# A helical minibinder against a DUF1330 protein

The starting design is an 88-residue minibinder that lays two helices against its target, a DUF1330 domain-containing protein from Enterobacteriaceae.

Target sequence: MLHDKSAYLVGNFTITNPLLMKEYLAQAGPLVQTFGGKMVLSTDALKPLEGSAQAVFIIIQFPDMEKASSFYQSEEYAPVKQLRIEATTGGFLALTDDQSAHN

Starting binder: NKLSEREKRFFREARFILRAFEDPFIEVLDDDDDDDEEDELEEIFEAAFDMFRDFRKMNGIEENLEELKELFREEYKEFIKKLRRRRR

Folding the sequences together gives this model.
């Protein structure tokens, strides 16, 4: 019986092409769900207090790092990823677990 | 009487999506040629609603599609009204 730490895909960006972002969500949403992901935070009102950041901030929770990494590296996501890259600017996209989590 | 937390979330998410489409809406509203404005706005509205629907599904929410669209259109009308007031 395995207990895995949740993994998180964290995104910070500005949407510059909403029509292309719409196409991205239509294709990315089902893929995220296939890998067990769910949106646990989304806002377009991130306010940086120190440093710089974009206004859109999202966190998608996956069951573990293997699921999160497999989603991002999947052949199905590769062309979908390009839609997001072209639809947005700035910020970052990152994966992490929670080092303080108890399993 | 007052809105539930679920209803408040709905309208916050609707406004998030509408703001993502603000520039396309402004481009239509600022166009000197008004002949097709209503049709052009409706086209952008449909795209925004499609994105909103998929965004809600990613948040694990399944809803009656027609009811969802009608409520989203209510927020859209207020959003456009505010954009028109900003025009000079």

All structures and outcomes here are computed predictions about the interface, not measurements.

On the binder's first helix, F16 rests against target S42, T43, D44 and V56, and R19 forms a salt bridge with target D44. Binder F21 covers P18 and L19 on a target helix, and binder P24 also meets P18.

The binder's second helix follows that target helix. Binder A47 and D50 lie against target K22, M51 against M21, K22 and L25, and D54 against L25 and A26. Farther along, binder K57 makes a backbone hydrogen bond to target Q33, M58 touches target G29, and both M58 and N59 reach M39 on a target strand.

Every mutation is in the binder. Each mutant is made from, and compared with, the best design so far, called the incumbent.

## The second helix along the target helix

The first mutant combines D54→H, K57→R and M58→F, and it is inferior by the score. Binder H54 and R57 keep their predecessors' contacts. F58 still meets target G29 and M39, adding V32 and a backbone hydrogen bond to Q33. Elsewhere, binder D50 gains a salt bridge with target K22, while F21 loses target L19. These contacts do not readily explain the loss: touching more of the target need not mean fitting it better.

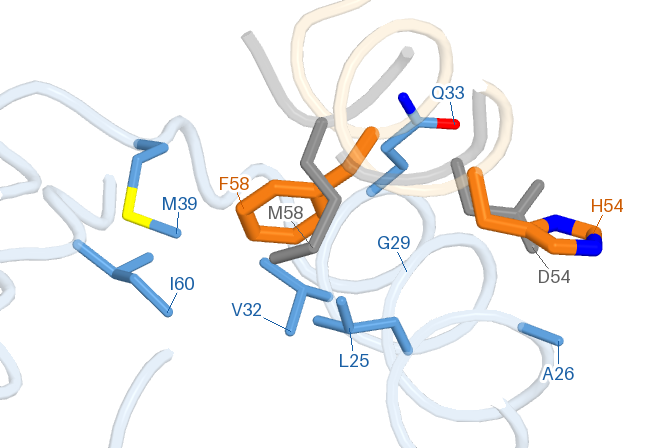
M58→F and D54→H, with old side chains gray, new ones orange, and target residues including L25, A26, G29, V32 and M39 blue. Only one of the repeated predictions is pictured each time, with dashes for its possible hydrogen bonds; a bond that most other predictions lack is treated as absent in the text.

With M51→I, K57→D and N59→D, predicted binding is greatly reduced. The binder can no longer be placed confidently, so there are no new contacts to read. Isoleucine branches near the backbone and may fit poorly where flexible methionine lies across target M21, K22 and L25. The aspartates also bring negative charge to positions facing uncharged target Q33 and M39.

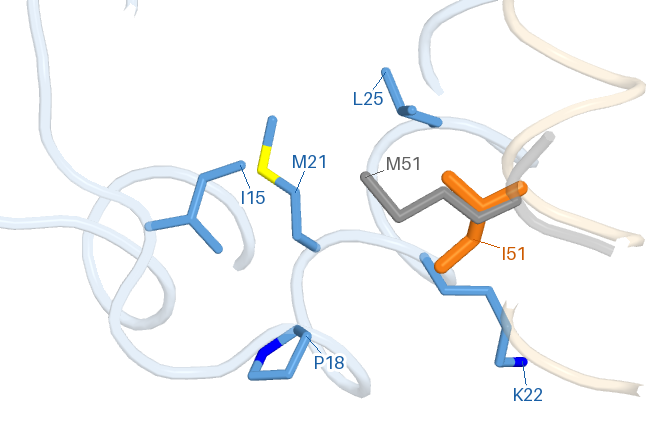
M51→I overlaid on the incumbent's pose, near target M21, K22 and L25.

F16→M, M51→L and F55→M together produce a large predicted loss. Again the binder's position is uncertain. The mutations remove both aromatic rings beside target S42 and reshape the side chain on target M21, K22 and L25. All the replacements are hydrophobic, which suggests that shape matters as well as nonpolar character.

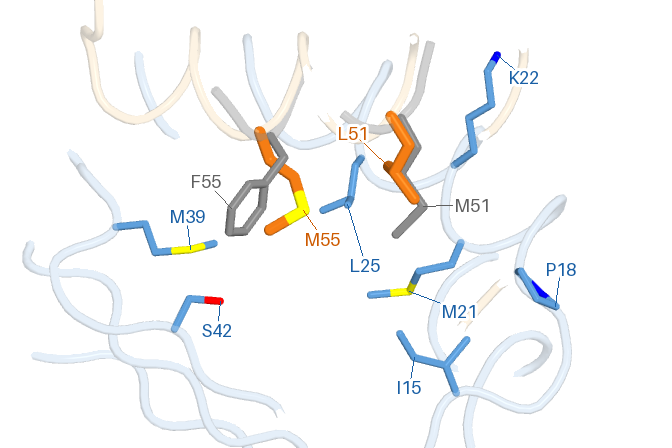
M51→L and F55→M with target M21, K22, L25, M39 and S42.

## Around target P18 and L19

The next mutant carries R6→E, P24→L and N59→M, and the modelled interface improves. Binder L24 reaches target L19 as well as P18, and replacing proline may also steady the first helix. M59 keeps the contact with target M39 but offers it a nonpolar partner. Position 6 has no lasting contact before or after. Binder F21 gives up target L19, and D54 gives up A26. No mutation can be credited alone, and all three pass into the new incumbent.

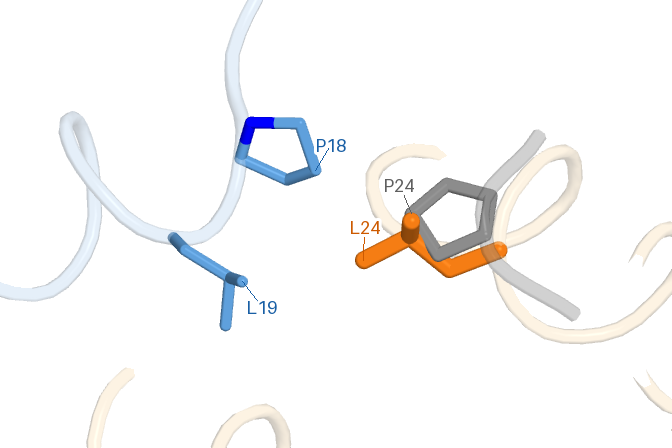
P24→L beside target P18 and L19.

Adding F21→L, A47→I and D50→K makes the design far inferior by the score. No reliable placement emerges. In the incumbent, binder F21 covers target P18, while A47 and D50 lie against target K22. Losing the ring, crowding K22 with isoleucine or confronting it with another positive charge could each contribute.

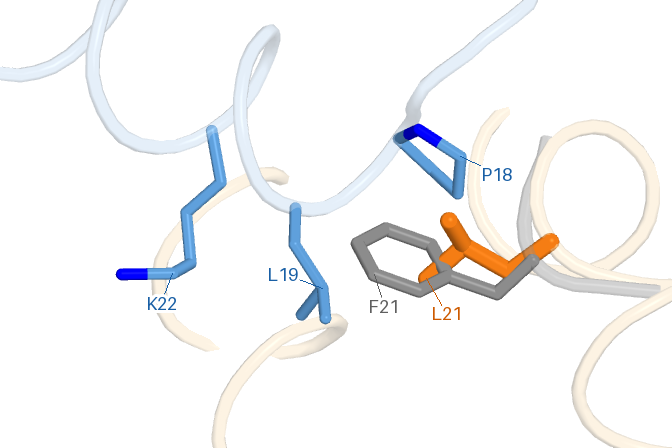
F21→L overlaid on the incumbent's pose, with target P18, L19 and K22.

## The target strands and their neighbours

Predicted binding is essentially unchanged by F16→M, A20→I and D34→G. Binder M16 holds target S42, T43 and D44 but loses V56. I20 settles against target I15 and P18, which alanine only grazes, so a gain there may offset a loss at position 16. Binder loop position 34 has no steady contact, and D54 slips off target L25. The incumbent stays.

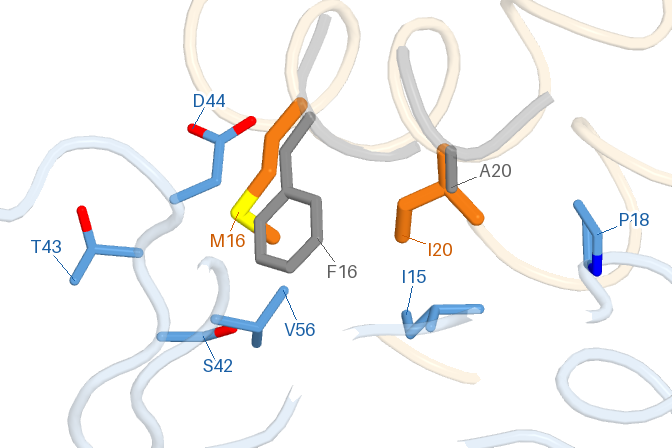
F16→M and A20→I with target I15, P18, S42, T43, D44 and V56.

When F16→M comes with D33→G and R53→M, the modelled interface deteriorates. M16 again loses target V56, while binder D54 regains target A26. Binder positions 33 and 53 do not steadily touch the target in either form. Since the preceding mutant tolerates M16, these companions may act indirectly, perhaps through the binder's fold, but the contacts do not settle it.

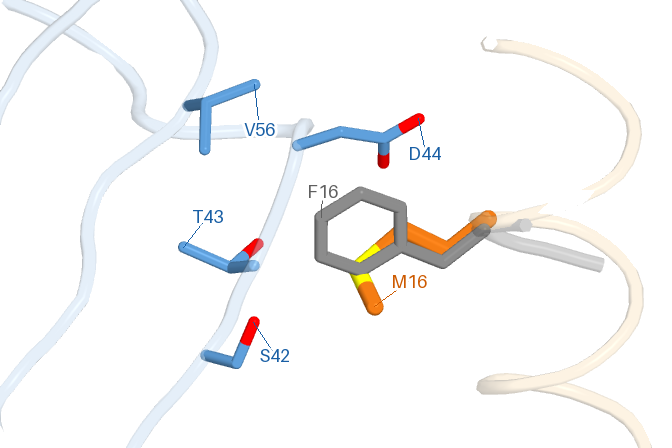
F16→M beside target S42, T43, D44 and V56.

F16→Y, F55→L and M59→I give a predicted loss. Binder Y16 gains a hydrogen bond to target S42 but loses V56. F55 touches target M39 and S42 in the incumbent, whereas L55 keeps only M39, and I59 stays on M39. The new hydrogen bond apparently does not make up for the altered packing.

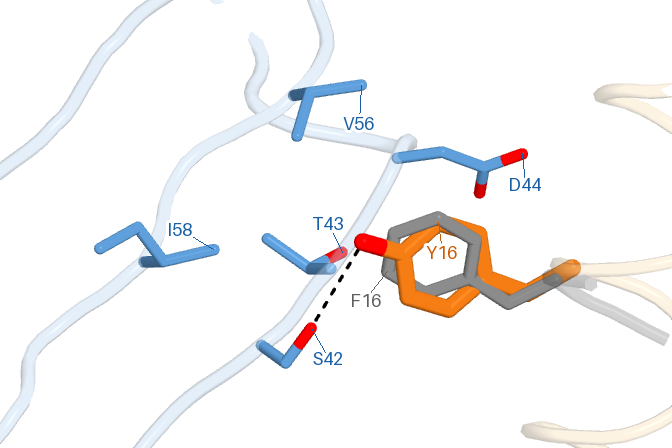
F16→Y among target S42, T43, D44, V56 and I58.

With F21→E, A47→Y and M58→W, the modelled interface deteriorates sharply. The prediction yields no dependable arrangement of the pair. In the incumbent, binder M58 fits against target G29, V32 and M39 and shares a backbone-to-backbone hydrogen bond with M39. Tryptophan may be too bulky there, as may tyrosine beside target K22, while glutamate puts a charge where a ring covers target P18.

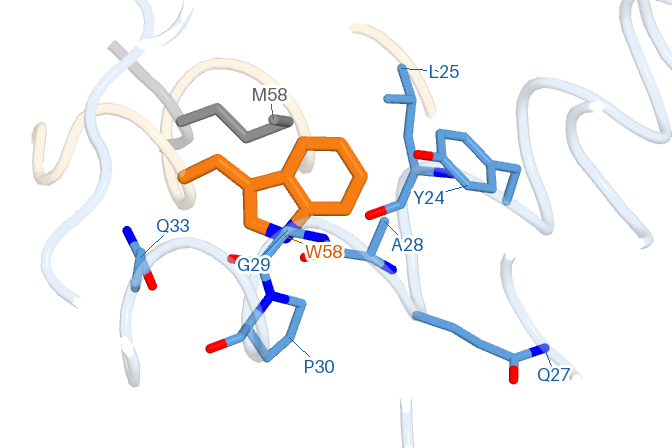
M58→W overlaid on the incumbent's pose, near target L25, A28, G29 and Q33.

The mutant with E13→L, I17→V and F55→I is superior by the score. Binder I55 trades target M39 and S42 for L25, a natural aliphatic partner on the target helix. L13 brushes target S42, where glutamate has no steady contact, and position 17 remains without one. Binder F21 recovers target L19, while D54 loosens from L25. The new packing at position 55 is a plausible cause, though it is not isolated. This mutant becomes the incumbent.

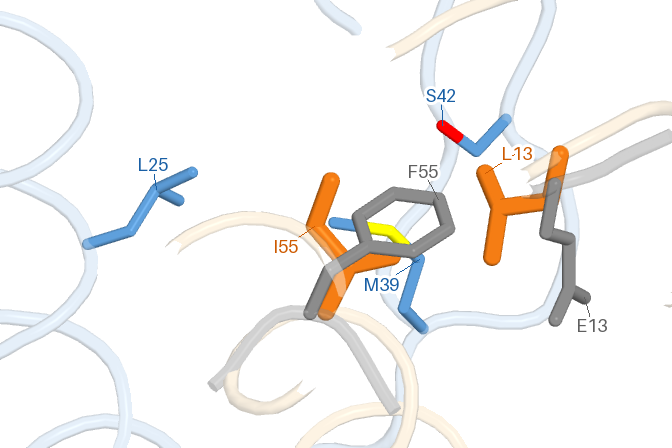
F55→I and E13→L with target L25, M39 and S42.

## The first helix between target I15 and D44

A20→E, L24→K and M58→V reduce predicted binding severely. Binder E20 presses on target I15, which alanine only skims, and brings its negative charge close to target D44. K24 still meets target P18 and L19, but sets a charged side chain on a nonpolar patch. V58 retains methionine's contacts, including the backbone hydrogen bond. Misplaced charge is therefore a likely explanation, although the smaller valine may contribute.

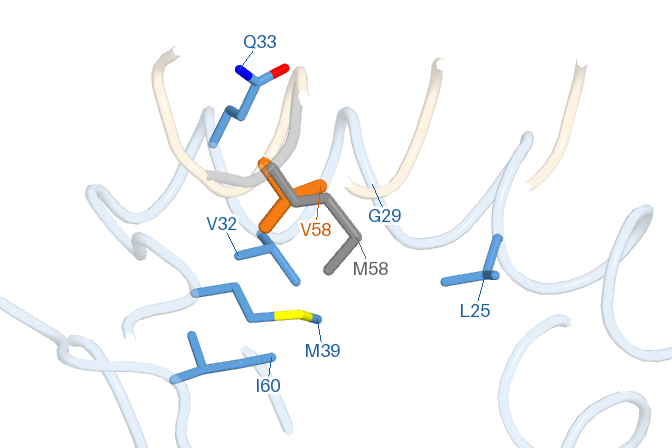
M58→V with target G29, V32, Q33 and M39.

The combination of F16→M, A20→I and D54→L scores about level with the incumbent. This time M16 keeps all of phenylalanine's partners, including target V56. Binder I20 makes fuller contact with target I15 and P18, as L54 does with L25 and A26, while F21 loses target L19. The extra hydrophobic contact brings no clear advantage, and the mutations are not kept.

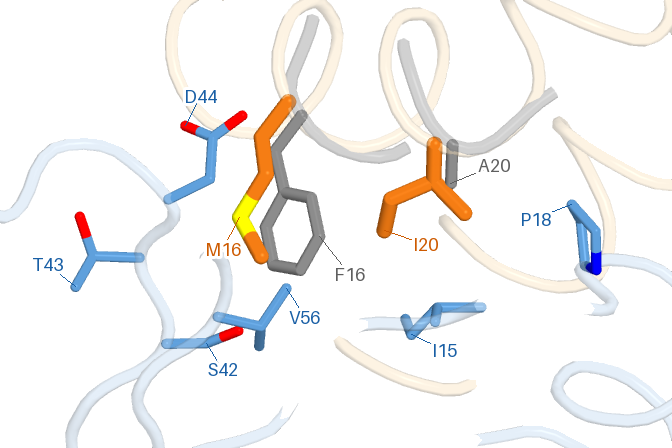
F16→M and A20→I near target I15, P18, S42, D44 and V56.

Pairing F16→M and A20→I with A47→D leaves predicted binding about the same. M16 and I20 sit as in the previous mutant, and binder F21 again loses target L19. Where alanine meets only target K22, D47 also touches L19 and forms a salt bridge with K22. Surface salt bridges often yield little because water already solvates both charges well, which may apply here. The incumbent is retained.

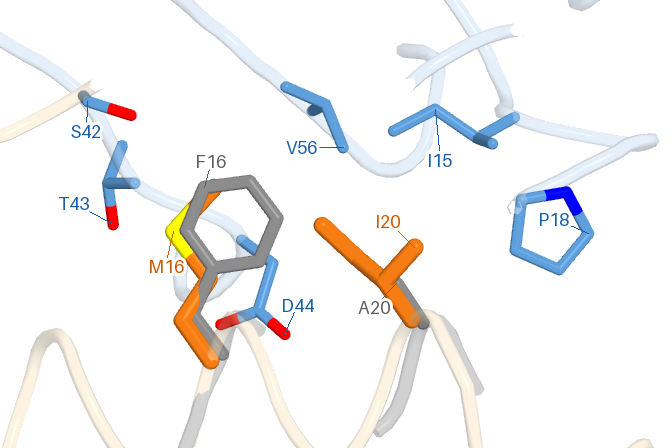
F16→M and A20→I facing target I15, P18, T43, D44 and V56.

A20→L, L24→T and M59→A result in a predicted loss. Binder L20 leans on target I15, but T24 loses target L19 and scarcely reaches P18. A59 only skims target K38 and M39, where methionine lies against M39. Shortening these two side chains probably sacrifices useful nonpolar contact in separate parts of the interface.

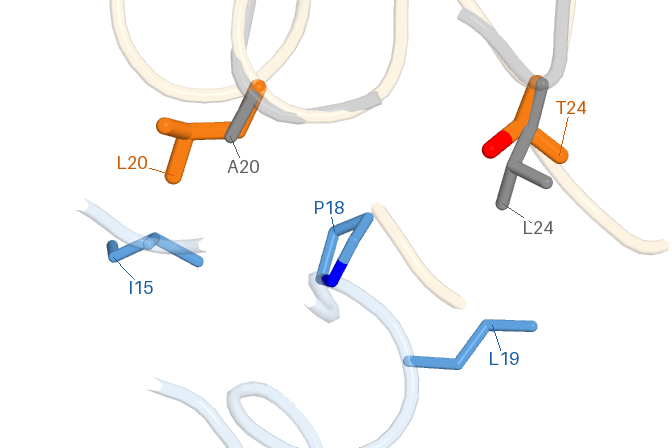
A20→L and L24→T beside target I15, P18 and L19.

A mutant bearing R19→E, L24→V and A47→T is far inferior by the score. Its position on the target is unresolved. Reversing the charge at binder position 19 would turn the salt bridge with target D44 into a repulsion. Valine and threonine, at the positions facing target P18, L19 and K22, also favor helices less than the residues they replace.

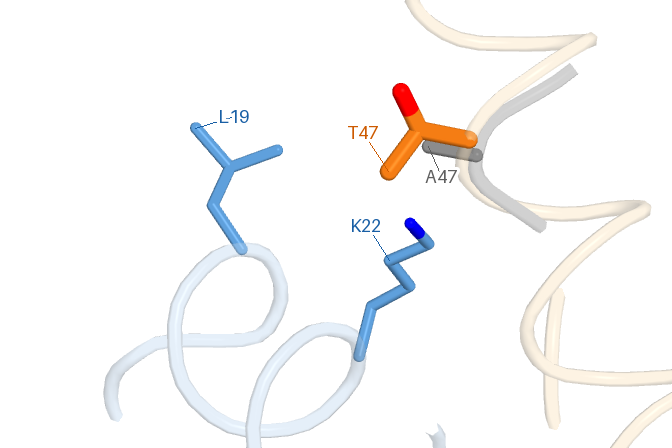
A47→T next to target L19 and K22.

F16→M, E27→D and D34→G make no appreciable difference to predicted binding. Binder M16 keeps target S42, T43 and D44 while losing V56, and binder positions 27 and 34 have no stable contacts either way. With only one contacting residue changed, this is the clearest sign that methionine can stand in for F16. None of these mutations is carried forward.

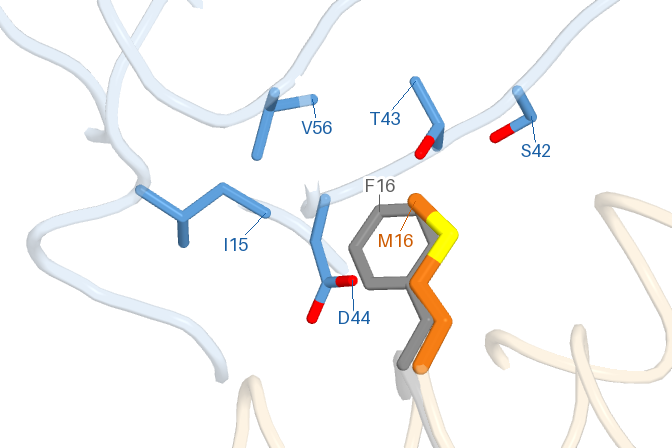
F16→M with target I15, S42, T43, D44 and V56.

R19→I, A20→M and L24→I bring a large predicted loss. Binder I19 forfeits the salt bridge with target D44 and finds no replacement contact, and nearby F16 loses target S42 and T43. M20 rests on target I15, while I24 preserves the contacts with P18 and L19. The pattern suggests that arginine helps hold the first helix against the target strand, although the larger residue at position 20 could also displace it.

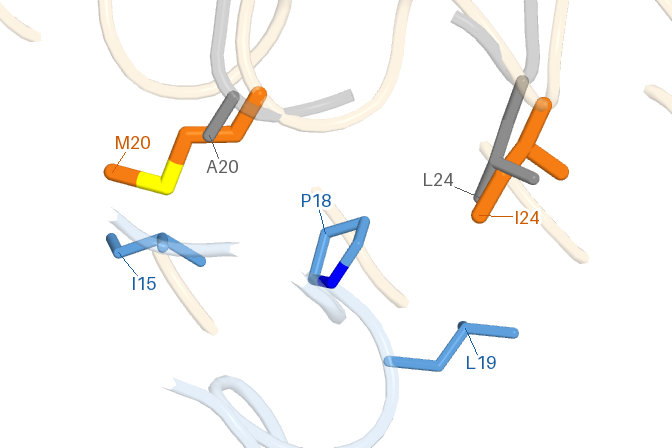
L24→I and A20→M with target I15, P18 and L19.

## The second helix from target K22 to M39

With M51→L, D54→F and M59→N, predicted binding is strongly reduced. Binder L51 still touches target M21, K22 and L25, and N59 still touches M39. F54 covers target K22, L25 and A26, where aspartate makes only glancing contact. However, binder F16 loses target S42, and M58 loses its backbone hydrogen bond with target M39. The new side chains may shift how the binder sits, at a cost to contacts elsewhere.

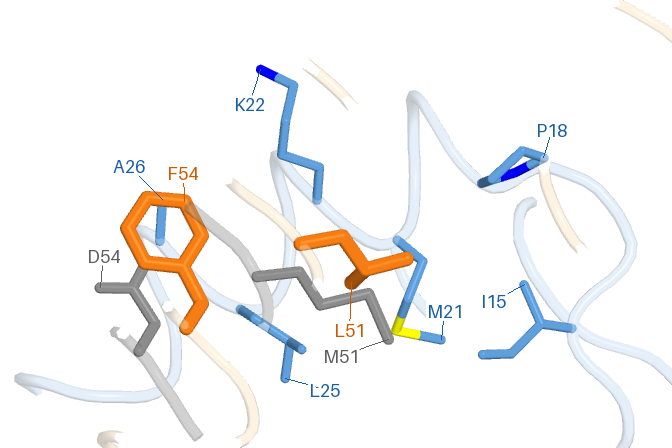
M51→L and D54→F against target M21, K22, L25 and A26.

## The whole interface

The best design overall carries R6→E, E13→L, I17→V, P24→L, F55→I and N59→M. It is superior to the starting design by the score, and its interface is predicted with confidence.

Final binder: NKLSEEEKRFFRLARFVLRAFEDLFIEVLDDDDDDDEEDELEEIFEAAFDMFRDIRKMMGIEENLEELKELFREEYKEFIKKLRRRRR

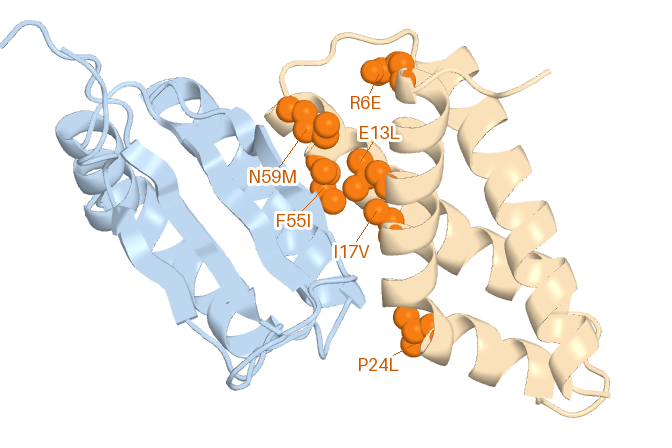
The final complex, with the target pale blue, the binder pale orange and side chains that differ from the start as orange spheres.

Because the mutations come in groups, the preferences of single positions are inferences. On the binder's first helix, the predictions favor arginine at 19 opposite target D44, and phenylalanine at 16 beside target S42, T43 and V56, with methionine tolerated. Target P18 and L19 appear to want nonpolar cover, supplied by binder F21 and L24. Binder position 20 accepts alanine or isoleucine.

On the second helix, the predictions favor methionine at 51 across target M21, K22 and L25, isoleucine at 55 against L25, and methionines at 58 and 59 around target M39, with the backbone hydrogen bond from 58 intact. Alanine or aspartate suits binder position 47 beside target K22.

The predictions argue against replacing binder R19, F21 or M51, since every mutant that does so suffers a large predicted loss. They also disfavor negative charge near target D44, charged or shortened side chains on the nonpolar patches, and aromatic rings at binder position 58. Overall, they favor well-fitted hydrophobic side chains beside the salt bridge to target D44 over simply adding bulk or contacts.